# Tuning a nanobody against a DUF3572 family protein

Target, a DUF3572 family protein from Alphaproteobacteria: MVSSFCAYSLIFFQGLISRMTQGSIKNSDEAETLALEVLQFVLADEVLQGRFMSITGITPIDFRQAVHEKEFLGGVLDFLLGNETDLLKFCEEYQIDPEQPSIARRLLPGYTNSD

Starting nanobody, numbered sequentially along the chain: QVQLQESGGGLVAAGGSLRLSCAASGNTSIIGSYGWYRQAPGKERELVASIIKGGLPEYADSVKGRFTISRDNAKNTVYLAMASLKPEDTAVYYCAASRSVLAFILSPAPSAADYWGQGTQVTVSS

All structures and binding outcomes here were predicted by computation, not measured.

## CDR2 and CDR3 around target residues 39 to 49

The first mutant, G54A+S107T, was compared with the starting nanobody as the reference. Binder G54 had grazed target L43, E46 and Q49, while S107 had no consistent partner. Predicted affinity held level, and neither change was kept. A54 rested against target Q49 to no evident benefit, and T107 remained unengaged.

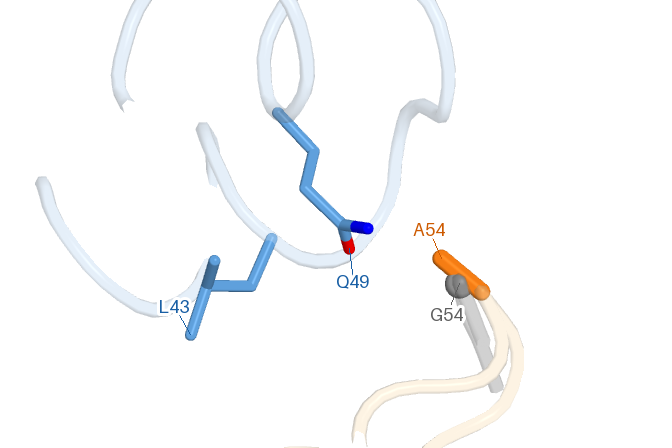
G54A beside target L43 and Q49, with the old side chain gray, the new one orange and target residues blue. Here and below, any dashes link polar atoms that lie close in one sampled model; only those that persist from model to model count as bonds in the text.

L102S replaced a CDR3 leucine that lay against target L39 and Q40. Predicted affinity fell sharply, so the leucine stayed. The mutant could not be placed reliably on the target, perhaps because a small, polar serine cannot cover the surface that leucine buried.

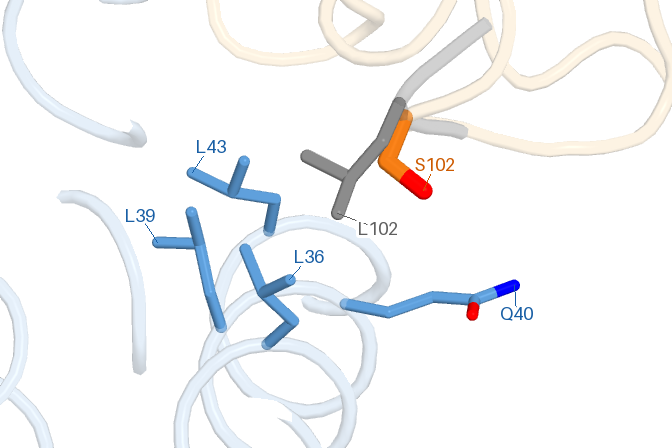
L102S with target L36, L39, Q40 and L43.

G54N+F104Y altered the lightly touching glycine and binder F104, whose backbone hydrogen-bonded to target R64. It matched the reference in silico and was set aside. N54 hydrogen-bonded to the backbone of target L43 and A44 and met E46, but such bonds may only repay the cost of shedding water. Y104 kept the bond to R64, which did not involve its side chain.

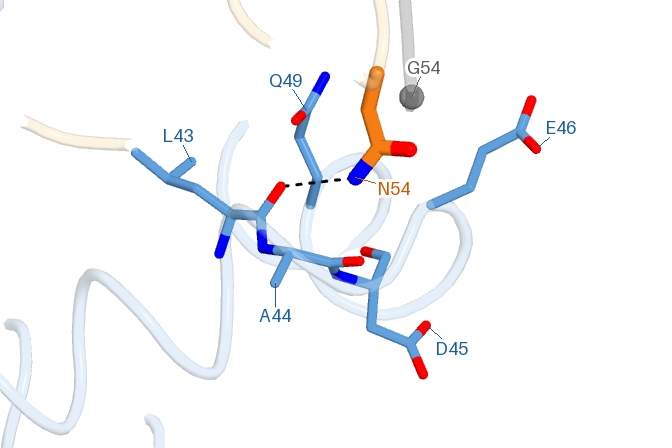
G54N near target L43, A44, E46 and Q49.

L102T+F104Y paired the same tyrosine with a threonine in place of the leucine on target L39 and Q40. This mutant underperformed in silico and was dropped. No dependable binding arrangement emerged. Since F104Y had been tolerated before, the shorter, more polar residue at 102 was the likelier cause.

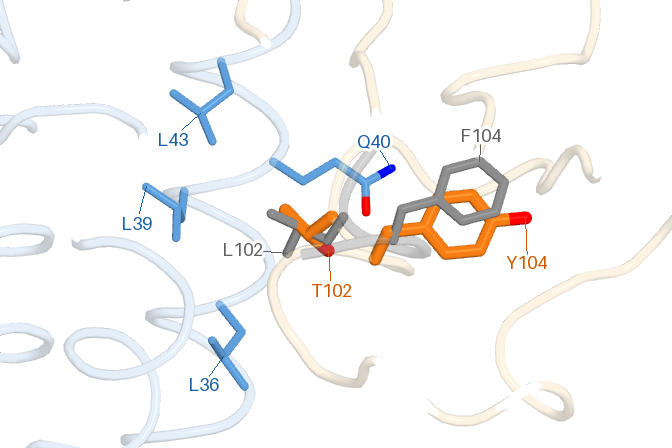
L102T+F104Y with target L36, L39, Q40 and L43.

## The target's hydrophobic surface and its rim

L106I changed the branching of a binder side chain resting on target V67. The modelled interface was about as good as before, and the reference stood. I106 only skimmed target V67 and H68, suggesting that a close fit here mattered little.

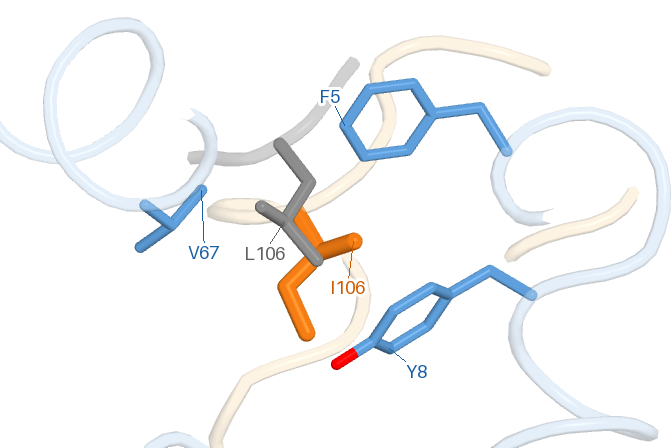
L106I among target F5, Y8 and V67.

S100D put a negative charge where the binder's serine had brushed target Q40. Predicted affinity hardly moved, so the change was not adopted. The nanobody shifted and D100 lay against target F12, apparently exchanging one arrangement for a comparable one.

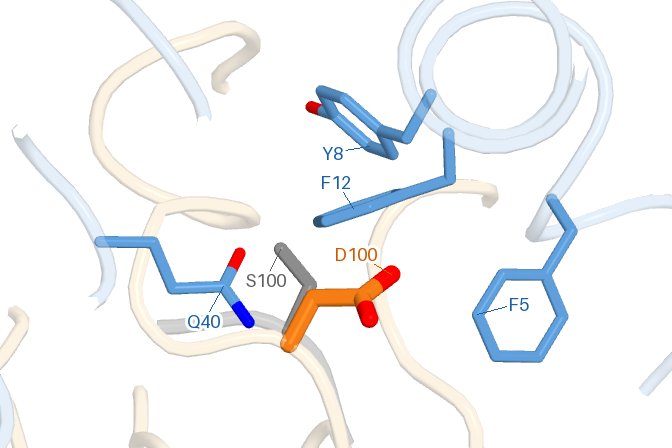
S100D with target F5, Y8, F12 and Q40.

L56F+I105L exchanged two hydrophobic binder residues: L56 had contacted target M53, P60 and F63, and I105 had contacted F63 and V67. The mutant tied in silico with the reference, which was retained. F56 kept M53 and P60, while L105 kept only F63. Preserving nonpolar character may have been enough to hold the patch.

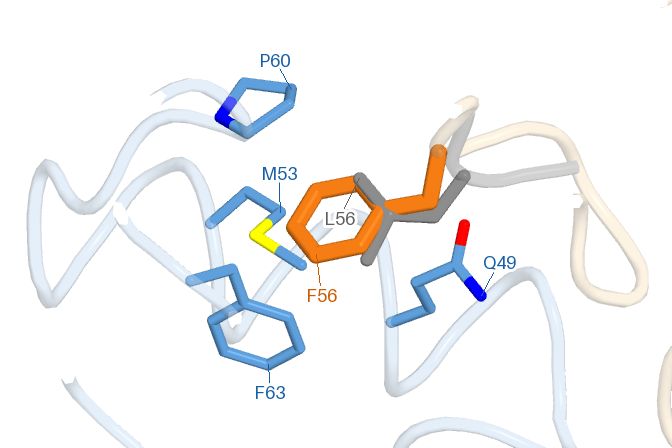
L56F beside target Q49, M53, P60 and F63.

L102E+S107N replaced the leucine on target L39 and Q40, along with the binder's unengaged serine. The modelled interface deteriorated severely, and both changes were discarded. Again the binder found no credible placement. Serine, threonine and glutamate together pointed to a need for hydrophobic bulk at 102, although only serine was tested alone.

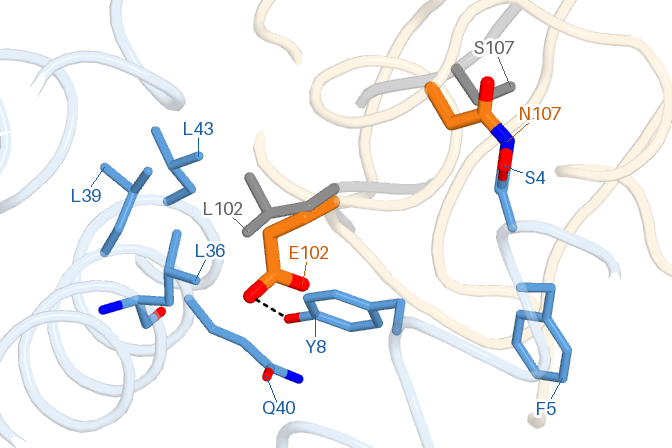
L102E+S107N with target F5, Y8, L36, L39, Q40 and L43.

I105F introduced a ring where the binder's isoleucine met target F63 and V67. Predicted affinity was essentially unchanged, and isoleucine stayed. F105 kept F63 and traded V67 for target L43, so this position seemed to accept several hydrophobic shapes.

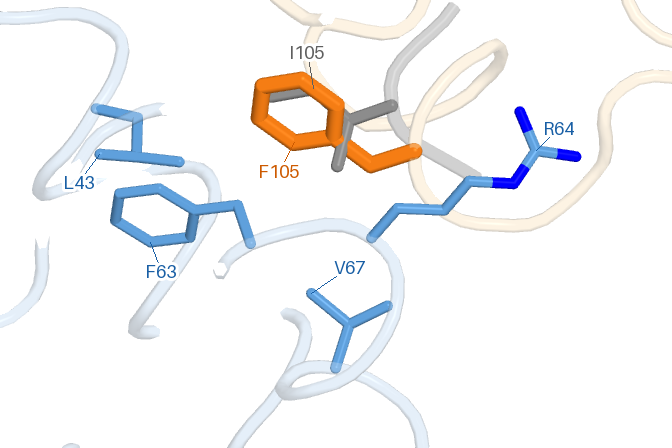
I105F near target L43, F63, R64 and V67.

## The L43 and Q49 region and the flanks of the site

I52T placed a hydroxyl on a CDR2 residue that had leaned on target L43. Predicted affinity rose, and this mutant became the reference. T52 still touched L43 and now hydrogen-bonded to its backbone and to target Q49. The backbone of binder G54 also gained a hydrogen bond to that of L43, and the backbone of binder L56 gained one to Q49. Threonine, branched like isoleucine but smaller, probably let the loop settle closer while satisfying polar groups.

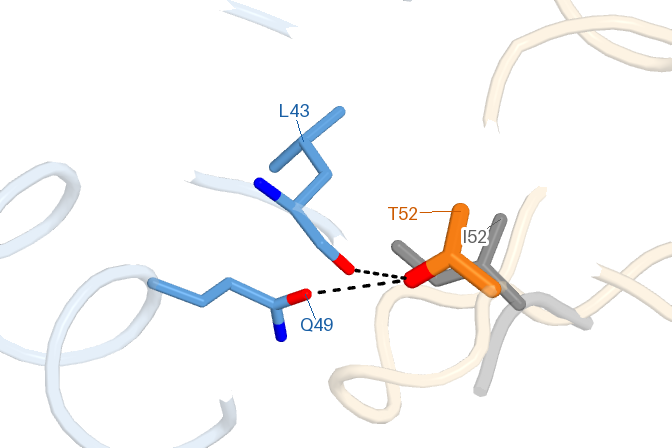
I52T beside target L43 and Q49.

G54L+E58W was built on this T52 reference. There, the G54 backbone hydrogen-bonded to target L43 and Q49, while binder E58 touched target F63, bonded to its backbone and sat near the like-charged D62. The mutant underperformed badly in silico and was rejected. With no trustworthy complex to inspect, the cause was unclear: leucine might have crowded the closely seated turn, or tryptophan might have been too large.

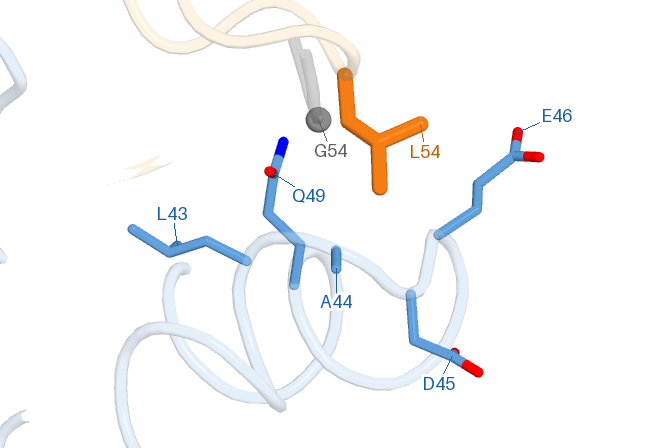
G54L with target L43, A44, E46 and Q49.

S111A removed a hydroxyl from a CDR3 residue with no lasting target contact. The modelled interface neither improved nor deteriorated appreciably, leaving the reference in place. The binder repositioned, and A111 grazed target F5 and C6, probably too lightly to matter.

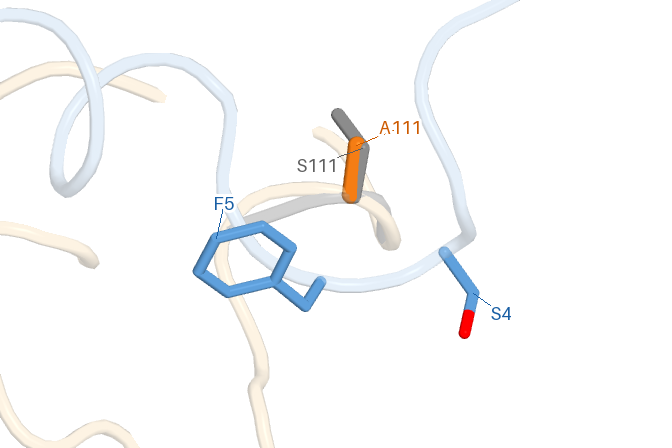
S111A near target S4 and F5, with the old binder laid onto the new pose.

G55M added a long side chain to a binder glycine that just reached target Q49. Predicted affinity fell, so glycine was retained. M55 lay against target E46, a contact that did not explain the loss. The turn may have depended on glycine's backbone freedom.

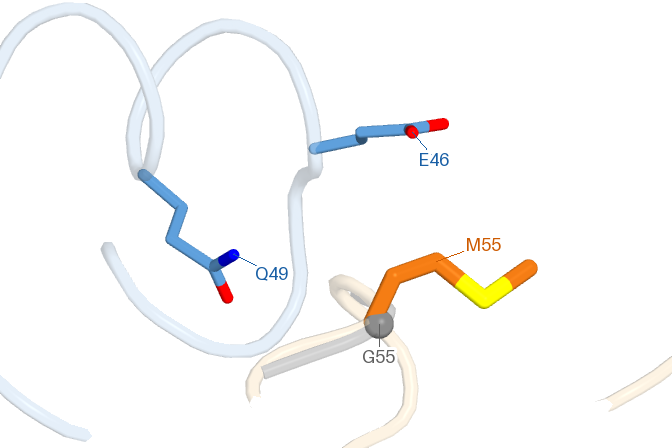
G55M beside target E46 and Q49, with the old binder overlaid on the new pose.

## From target Q40 across to P60 and R64

K53D+E58F reversed the charge of a binder lysine resting on target A44 and replaced the glutamate beside target D62 and F63. The modelled interface deteriorated, and neither change was carried forward. D53 only brushed target L43 and A44, and F58 hardly reached P60, although the backbone of binder I105 gained a hydrogen bond to target R64. Looser contact at either changed position could have been responsible.

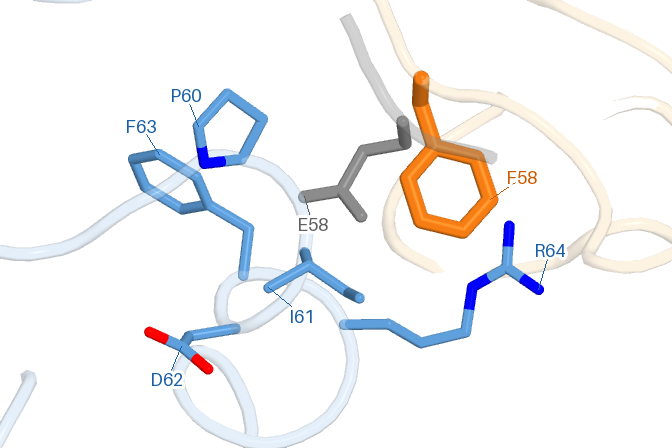
E58F with target P60, D62, F63 and R64.

T52I+P108Y reverted the threonine bonded to target L43 and Q49 and replaced a binder proline that skimmed target R64. It underperformed in silico, and the reference remained. Y108 lay against R64 and hydrogen-bonded to it. However, I52 lacked threonine's hydrogen bonds, binder G54 lost its bond to L43, and binder L56 lost both its L43 contact and its Q49 bond. The reversion, mirroring the earlier gain, likely outweighed anything tyrosine added.

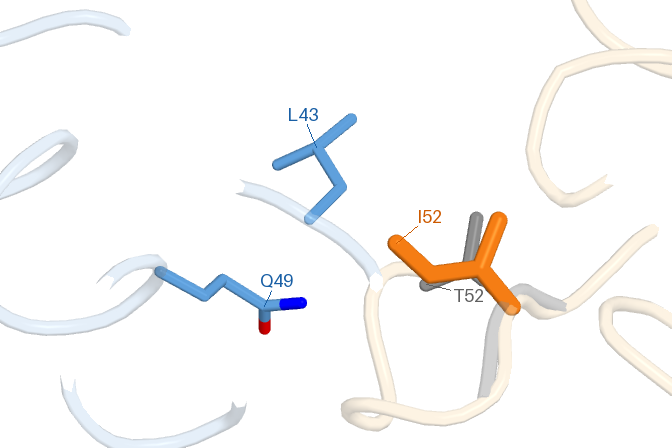
T52I near target L43 and Q49, with the old binder superimposed on the new pose.

L56Y+S100N altered binder L56, which contacted target L43, M53 and F63 and bonded through its backbone to Q49, and S100, which in this reference hydrogen-bonded to target Q40. Predicted affinity declined, and the pair was dropped. Y56 preserved the leucine's contacts and also leaned on Q49, whereas N100 merely grazed Q40. A hydroxyl in a nonpolar patch, or a Q40 bond lost without replacement, might have been the cost.

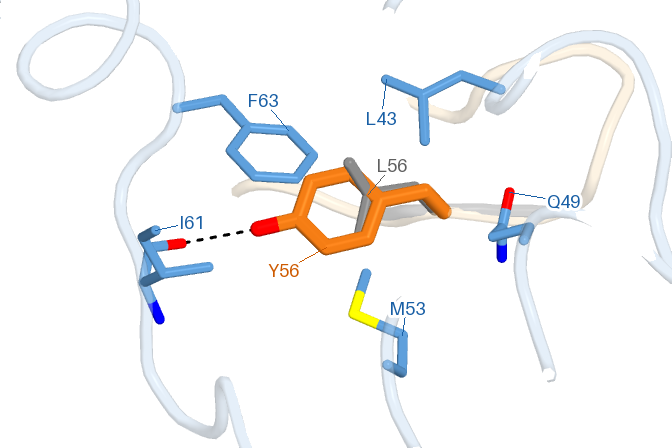
L56Y among target L43, Q49, M53 and F63.

E58I+S100T replaced the binder glutamate beside target D62 and F63 and the serine bonded to target Q40. The modelled interface improved, making this mutant the reference. I58 nestled against target P60 and F63. T100 touched Q40 only lightly, but the backbones of binder V101 and L102 now hydrogen-bonded to it. Nonpolar fit, relief of repulsion from D62 and the new bonds could all have contributed; neither change was tested alone. Removing the charge did not guarantee a gain, as the mutants carrying W58 and F58 had shown.

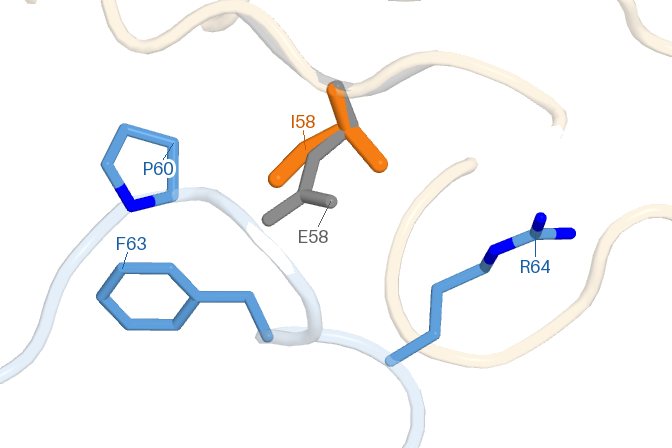
E58I with target P60, F63 and R64, with the old binder laid onto the new pose.

## The whole interface

The best design carried I52T+E58I+S100T. It far outperformed the starting nanobody in silico, and its interface was predicted with moderate confidence.

Final sequence: QVQLQESGGGLVAAGGSLRLSCAASGNTSIIGSYGWYRQAPGKERELVASITKGGLPIYADSVKGRFTISRDNAKNTVYLAMASLKPEDTAVYYCAASRTVLAFILSPAPSAADYWGQGTQVTVSS

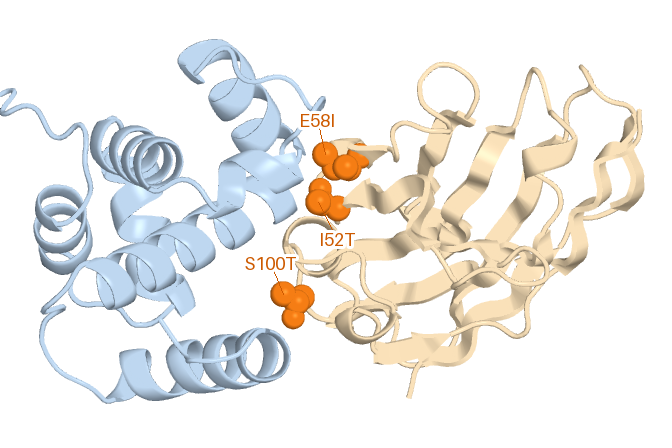
The final complex, with the target pale blue, the binder pale orange and the side chains changed by I52T+E58I+S100T as orange spheres.

The predictions favored hydrophobic contact supported by hydrogen bonds, many involving backbone. In CDR2, the clearest preference was for threonine at 52, bonded to target L43 and Q49. Beside it, the best design kept K53 against target A44 and glycines at 54 and 55, with aliphatic L56 and I58 covering target P60 and F63.

In CDR3, the predictions favored leucine at 102 against target L36, L39 and Q40, with binder V101 on target Q40, L43 and A44 and both backbones bonded to Q40. Binder positions 105 and 106, near target V67, tolerated the hydrophobic alternatives tried, while changes at 107 and 111 offered no predicted gain.

The computed results argued most strongly against polar or charged residues at 102, and also against methionine at 55 or giving up T52. Leucine at 54, aspartate at 53, tyrosine at 56, aromatics at 58 and asparagine at 100 earned a more tentative caution, since each appeared only alongside another change.